# Nanobody variants against a bacterial YlxR domain-containing protein

This site on a bacterial YlxR domain-containing protein mixes a glutamate-rich tail with arginines and hydrophobic side chains. A binder must cover the nonpolar groups without leaving the neighbouring charges stripped of water and unpaired. All structures and binding effects described here are computed, not measured.

Target sequence: MNKQKGKRVRHIPQRTCVGCRQINDKRELVRVVRTPEGVQIDRTGKLAGRGAYLHALRSCWIKGLKGALANALKTQLSSQDQALLESFLAELPEESELEETS

Starting nanobody (VHH): EVQLVESGGGLVQAGGSLRLSCAASGFTIDFKTMGWYRQAPGKQRVVVASILDGAPILYANSVKGRFTISRDNAKNTVYLQMNSLKPEDTAVYYCARYGGGSKGGLVSWGQGTQVTVSS

Structure prediction before any mutation:
Amino acid sequence: MNKQKGKRVRHIPQRTCVGCRQINDKRELVRVVRTPEGVQIDRTGKLAGRGAYLHALRSCWIKGLKGALANALKTQLSSQDQALLESFLAELPEESELEETS
Amino acid sequence: EVQLVESGGGLVQAGGSLRLSCAASGFTIDFKTMGWYRQAPGKQRVVVASILDGAPILYANSVKGRFTISRDNAKNTVYLQMNSLKPEDTAVYYCARYGGGSKGGLVSWGQGTQVTVSS
């Protein structure tokens, strides 16, 4: 198997952002995990459980909280889950703040 | 009182490197969104890089692969390593603390440091 051509193709899994539906390298996304204790943000990459992925962008998280995240995780978000996710949302930028040019 | 002080700017030839530093005081940078913004002549201030614990580091498309944001929480300092600099990177660079409320936006930023890239 010869998958190495310069730096363009790597063996990095791809994931879909459940907010905007675009496909990205999973390392470019935030992983949110369903655990027995509730929904958590996977800050270490090591949490076990069903995961869903979102860009670290306010617009993607707003869509996630409107239902996309609950659907992807096959669970309902408790009030405690929503509070945790909203505190993270408060730290996120809008996509337009990331581009100087077009 | 919250203060952010940028340093490390200067004049550099295209292809060169600079390292910007942002010393924060009045708050700890732990678990806060910190970022670097820039404002080129005649343009609006835009985000260059953003760092938040638990999220991937975000970069503007124009700087991906060339710039690296990092933080040293023990020194309460944020860095921007800028490699392979181009004349279009010429701008005033600002460090900023973003977020922390539902009404959003930048909470504070510094006075800026000039970066000038000559061809």

Residues are numbered sequentially along each chain, without an antibody numbering scheme. Every mutation is in the binder, and each step is compared with the template, the best design so far. At the start, binder Thr33 in CDR1 hydrogen-bonds to target Glu91, Leu52 in CDR2 rests against target Phe88 and Glu91, and framework residues Val46 and Val47 lie along the target's tail.

Step 1. Valine in place of Pro56, in CDR2, is predicted to leave the binder less able to bind the target. The proline lies against target Arg27, Glu28 and Leu29, and its ring may help shape the loop. The variant cannot be placed reliably on the target, so its contacts are unknown.

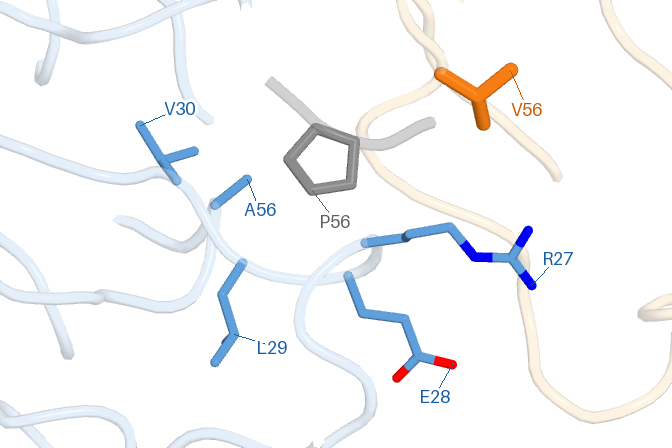
Valine in place of Pro56 near target Arg27, Glu28 and Leu29, with the old side chain gray, the new one orange and target residues blue. Here and below, any dashes link polar atoms that lie close in one sampled model; a bond that most other predictions lack is treated as absent in the text.

Step 2. Serine in place of Asp53, with alanine in place of Pro56, reduces predicted affinity. In the template, the backbone of Asp53, also in CDR2, hydrogen-bonds to target Arg43. With two mutations and no trustworthy model of the complex, the loss cannot be assigned to either.

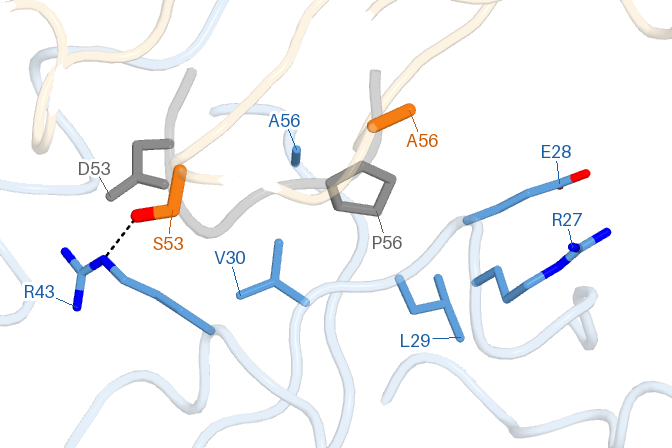
Serine in place of Asp53 and alanine in place of Pro56, with target Arg27, Glu28, Leu29 and Arg43.

Step 3. Tyrosine in place of Asp53 is computed to destabilize the complex. It puts a bulky neutral ring where a small negative group sits near target Arg43. Size or charge could matter, but the variant's position is too uncertain to tell.

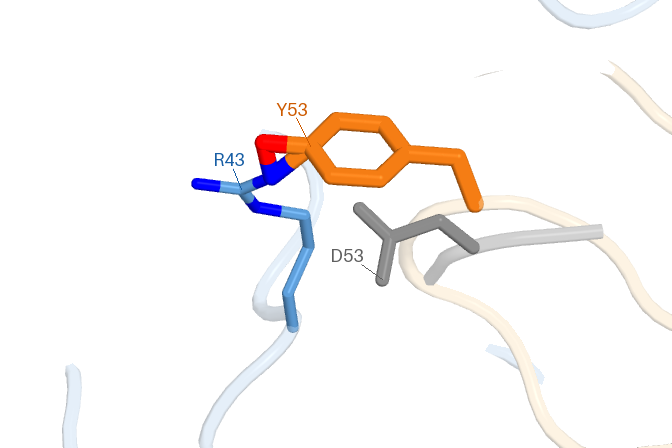
Tyrosine in place of Asp53, with target Arg43.

Step 4. Glycine in place of Asp53 is expected to weaken binding. Again no dependable pose emerges. Since removing the side chain also hurts, bulk alone is an unlikely explanation, and aspartate may contribute through charge or loop shape.

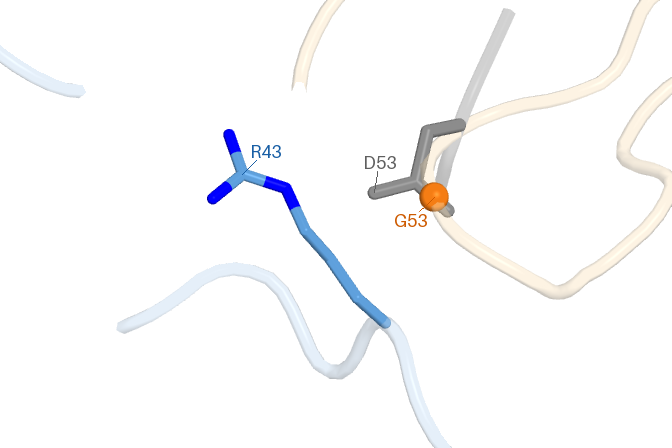
Glycine in place of Asp53, with target Arg43.

Step 5. Arginine in place of Gly99, in CDR3, greatly enhances predicted affinity. Glycine only grazes target Ala90 and Glu91, whereas arginine forms a salt bridge with Glu91. The binder also shifts: its Asp30 pairs with target Arg43, and its Phe31 settles against target Ile41 and Phe88, while the Asp53 backbone bond and some packing by Thr33 and Pro56 are lost. The gain plausibly reflects both the charge pairing and the new seating of CDR1. This variant becomes the template.

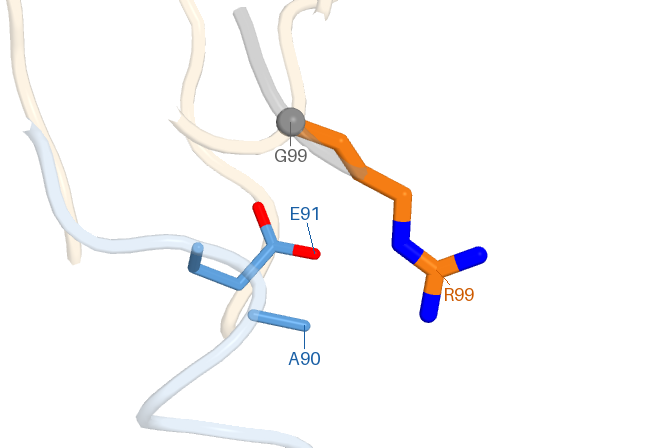
Arginine in place of Gly99, with target Ala90 and Glu91.

Step 6. Tryptophan in place of Asp30, with lysine in place of Ser102 in CDR3, strongly destabilizes the modelled complex. Asp30's salt bridge to target Arg43 and Ser102's backbone hydrogen bond to target Glu97 disappear, and neither replacement finds a lasting contact. Binder Phe31 also leaves target Ile41 and Phe88. Either mutation could be responsible.

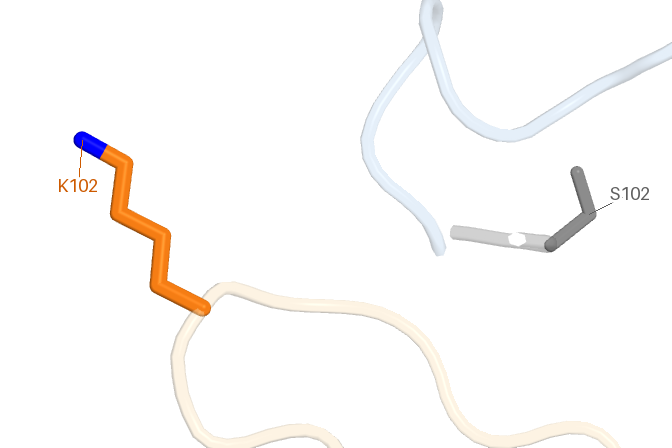
Lysine in place of Ser102, with the old binder laid onto the new pose and no target residue close enough to draw.

Step 7. Histidine in place of Thr33 is predicted to leave the binder less able to bind. Histidine keeps the backbone-mediated hydrogen bonds with target Glu91 and packs against Glu91 and Pro93, but loses the bond between side chains. The Asp30 salt bridge and Phe31's hydrophobic packing also go, suggesting that the ring unsettles CDR1.

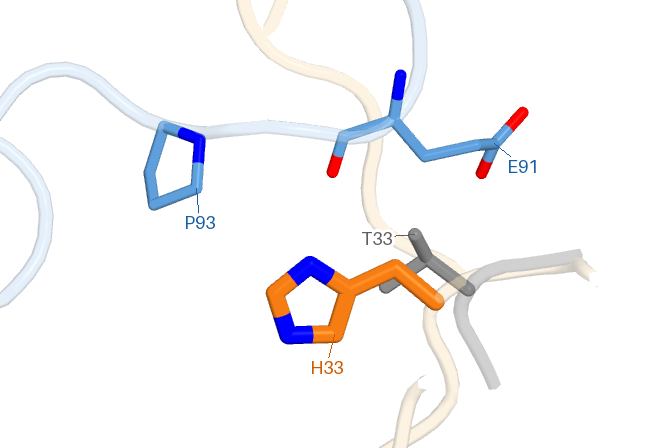
Histidine in place of Thr33, with target Glu91 and Pro93.

Step 8. Histidine in place of Phe31, with leucine in place of Gly54 in CDR2, sharply reduces predicted affinity. Phe31 lies against target Ile41, Arg43 and Phe88, while Gly54 skims target Leu29, Val30 and Ile41 through Arg43. A more polar ring may pack poorly, or leucine may lack room, but there is no reliable pose to check either idea.

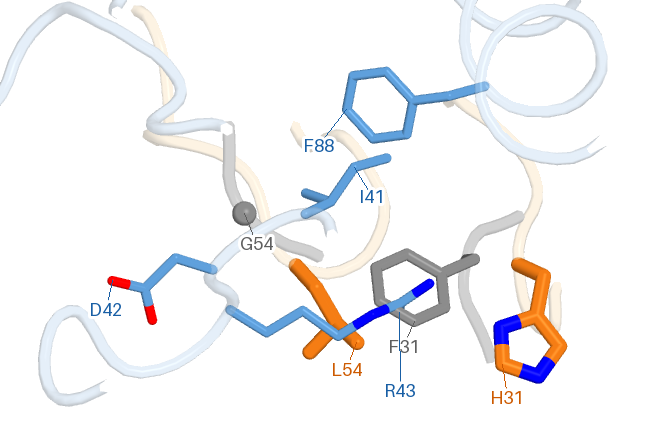
Histidine in place of Phe31 and leucine in place of Gly54, with target Ile41, Asp42, Arg43 and Phe88.

Step 9. Arginine in place of Leu58, in CDR2, is computed to stabilize the complex. Both side chains rest on target Leu98, so the contacts do not explain the gain. Arginine's long hydrocarbon stem may preserve the packing while its positive tip complements the acidic tail. The template now carries Arg58 and Arg99.

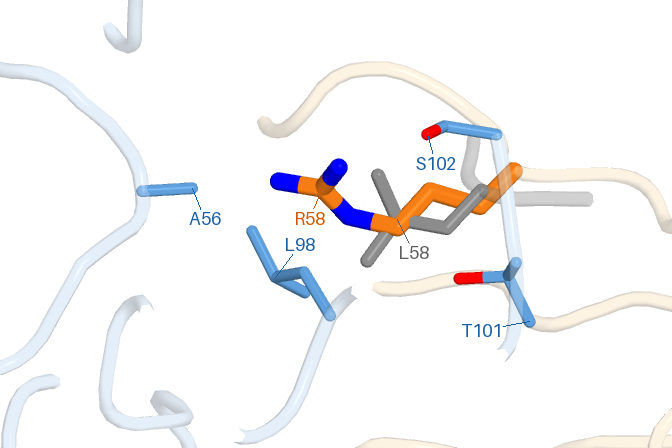
Arginine in place of Leu58, with target Ala56, Leu98, Thr101 and Ser102.

Step 10. Aspartate in place of Arg99, with serine in place of Gly101, is expected to leave the binder far less able to bind. In this template Arg99 only brushes target Ala90 and Glu91, so its earlier salt bridge is not a constant feature. Both new CDR3 residues merely graze Ala90, and Gly101's backbone hydrogen bond to target Glu97 is lost. Binder Tyr98 gains packing, but the Asp30 salt bridge and Phe31's hydrophobic contacts disappear.

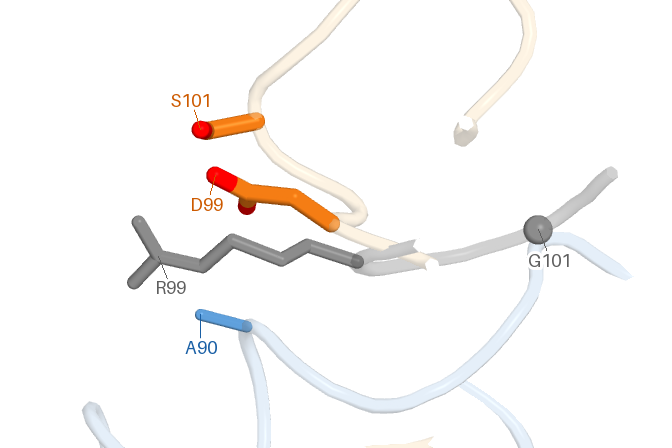
Aspartate in place of Arg99 and serine in place of Gly101 near target Ala90, with the old binder laid onto the new pose.

Step 11. Aspartate in place of Arg99, alone, greatly reduces predicted affinity. The light contact with target Glu91 goes, the binder shifts, and Asp30 and Phe31 lose the same contacts as in step 10. The charge reversal is thus enough for a large loss, probably because the acidic surface repels a carboxylate even without close contact.

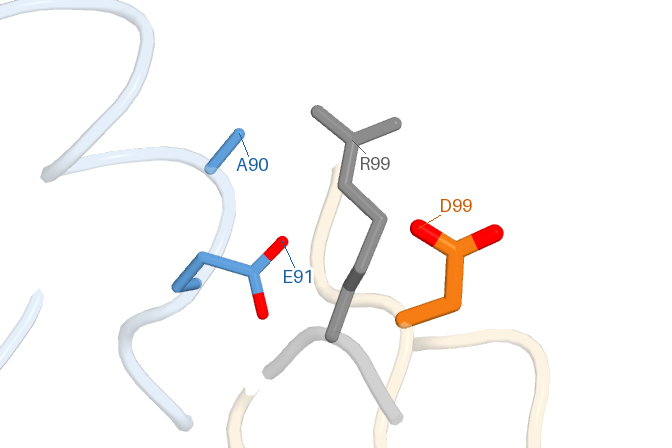
Aspartate in place of Arg99, with target Ala90 and Glu91.

Step 12. Leucine in place of Tyr59 in CDR2, with isoleucine in place of Tyr98 in CDR3, stabilizes the modelled complex. Leu59 just reaches target Leu98, where tyrosine has no lasting contact, and Ile98, like its predecessor, only skims target Glu91. The benefit may be indirect: binder Val47 now packs against target Leu98, and binder Arg58 gains contact with target Pro93 and a hydrogen bond to the Glu95 backbone. Both mutations enter the template, their separate contributions unknown.

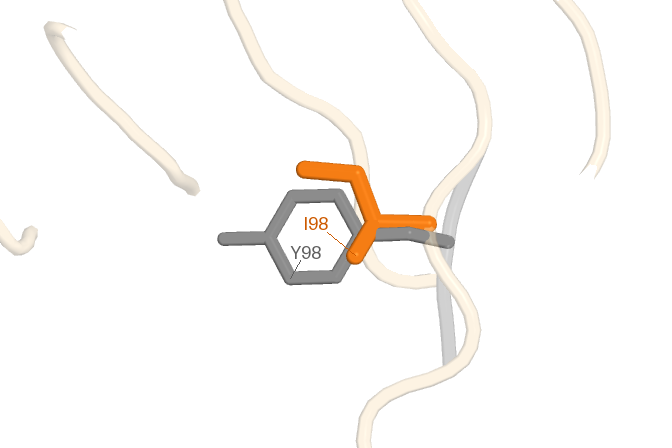
Isoleucine in place of Tyr98, with no target residue close enough to draw.

Step 13. Tyrosine in place of Arg58 is predicted to weaken binding greatly. The arginine lies against target Pro93 and Leu98 and hydrogen-bonds to the backbone of Glu95, Ser96 and Glu97. Tyrosine keeps only the Leu98 contact, which binder Val47 loses. Like leucine before it, tyrosine can pack here, but it seemingly cannot replace a charged group that donates hydrogen bonds in several directions.

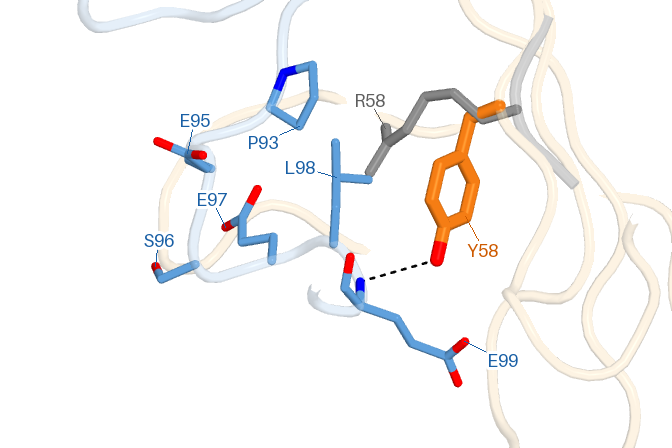
Tyrosine in place of Arg58, with target Pro93 and Glu95 through Glu99.

Step 14. Phenylalanine in place of Ala55 in CDR2, with aspartate in place of Gly100 in CDR3, sharply reduces computed affinity. Where alanine hardly reaches the target, phenylalanine packs against its Val30, Ala56, Trp61, Phe88 and Leu92, and binder Asp53 gains a salt bridge to target Arg43. Asp100, like glycine, only brushes target Ala90 through Pro93. These contacts do not explain the loss. An acid near target Glu91 may be costly, but neither mutation is tested alone.

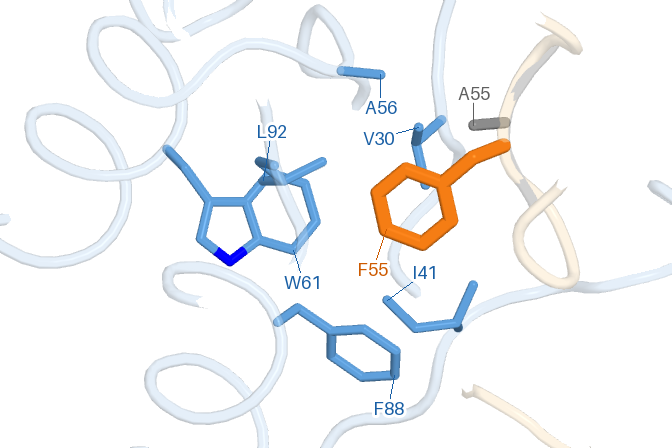
Phenylalanine in place of Ala55, with target Val30, Ile41, Ala56, Trp61, Phe88 and Leu92.

Step 15. Arginine in place of Thr33 leaves the predicted stability of the complex about unchanged. Like histidine, it loses the bond between side chains with target Glu91 and reaches Pro93, but it adds a salt bridge to Glu97. Binder Val47 and Arg58 exchange some tail contacts for others with target Thr101. Gains and losses appear to cancel, and the template keeps Thr33.

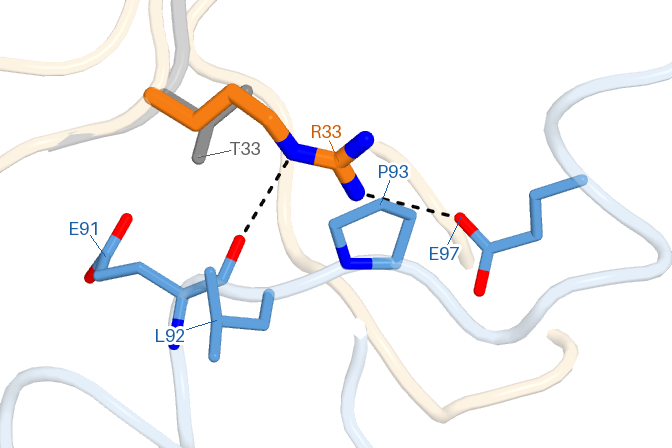
Arginine in place of Thr33, with target Glu91, Leu92, Pro93 and Glu97.

Step 16. Serine in place of Asp53, with aspartate in place of Gly101, is expected to leave the binder much less able to bind. Position 53 trades packing against target Arg43 for a backbone hydrogen bond, while position 101 loses its main-chain bond with target Leu92. The binder shifts, and its Thr33 and Arg58 lose contacts. Added negative charge or lost glycine flexibility could contribute, as could the serine.

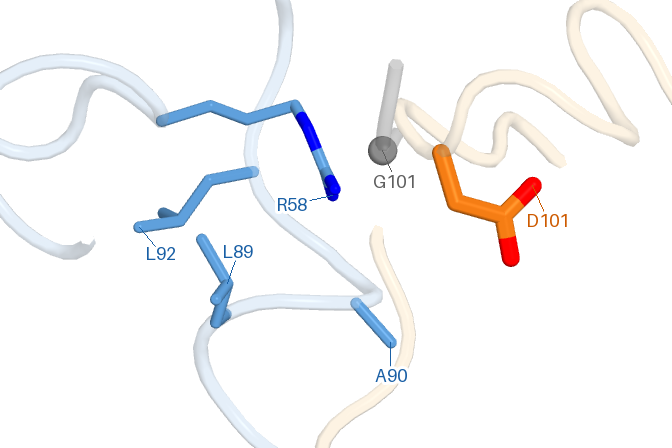
Aspartate in place of Gly101, with target Arg58, Leu89, Ala90 and Leu92.

Step 17. Tryptophan in place of Asp53 greatly reduces predicted affinity. The indole reaches target Ile41 as well as Arg43, but the binder moves, costing Thr33 hydrogen bonds and Leu52 its packing with target Glu91. As with tyrosine and glycine, losing the negative charge near Arg43 may matter, here perhaps compounded by bulk.

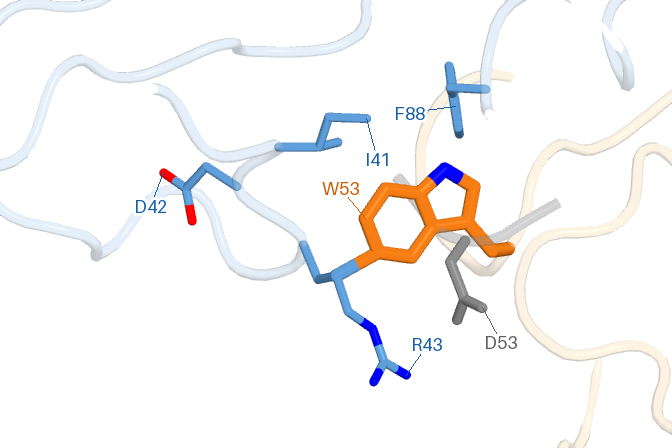
Tryptophan in place of Asp53, with target Ile41, Asp42, Arg43 and Phe88.

Step 18. Glutamine in place of Phe31 is computed to destabilize the complex. Glutamine still meets target Arg43 but no longer Ile41 or Phe88, suggesting that a polar amide suits this patch less well than an aromatic ring. Binder Asp30 also loses its salt bridge, and binder Arg58 its bond to the backbone of target Glu97.

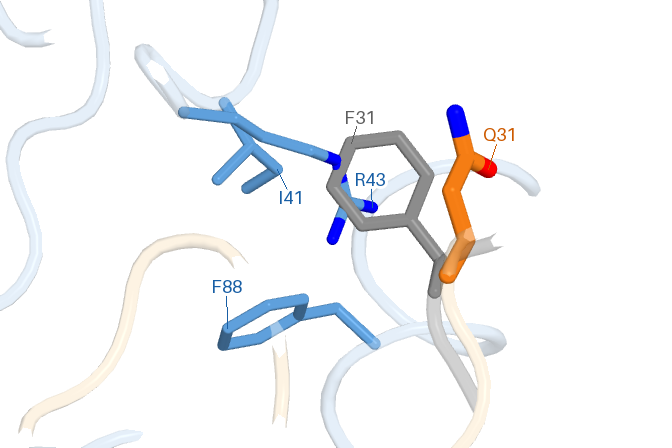
Glutamine in place of Phe31, with target Ile41, Arg43 and Phe88.

The best design overall is the template from step 12, with arginine in place of both Leu58 and Gly99, leucine in place of Tyr59 and isoleucine in place of Tyr98. It is predicted to bind far better than the starting nanobody, and its interface is modelled with confidence.

Final sequence: EVQLVESGGGLVQAGGSLRLSCAASGFTIDFKTMGWYRQAPGKQRVVVASILDGAPIRLANSVKGRFTISRDNAKNTVYLQMNSLKPEDTAVYYCARIRGGSKGGLVSWGQGTQVTVSS

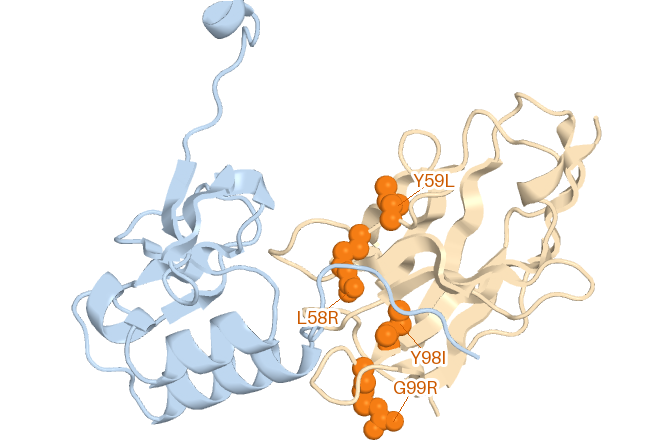
The whole final complex, with the target pale blue, the binder pale orange and side chains that differ from the start as orange spheres.

Against this target, the predictions favor positive charge facing the acidic stretch. Binder position 58 does best with arginine, which packs against target Pro93 and Leu98 while bonding to the tail's backbone. Position 99 also favors arginine, although in the final model it is binder Arg97 that forms the salt bridge with target Glu91. Binder Thr33 hydrogen-bonds to that same glutamate, and arginine is tolerated in its place. Leu59 and Ile98 are favored as a pair.

Elsewhere, the favored designs place binder Asp30 against target Arg43 and the nonpolar ring of Phe31 against target Ile41 and Phe88. They keep Asp53 and Pro56 in CDR2, and Gly101, whose backbone bonds to the tail. The predictions argue against acidic residues at binder positions 99 to 101, most clearly at 99, and against a polar side chain at 31 or histidine at 33. Extra aromatic packing is no guarantee of a predicted gain, so judge each new contact alongside what happens to the rest of the interface.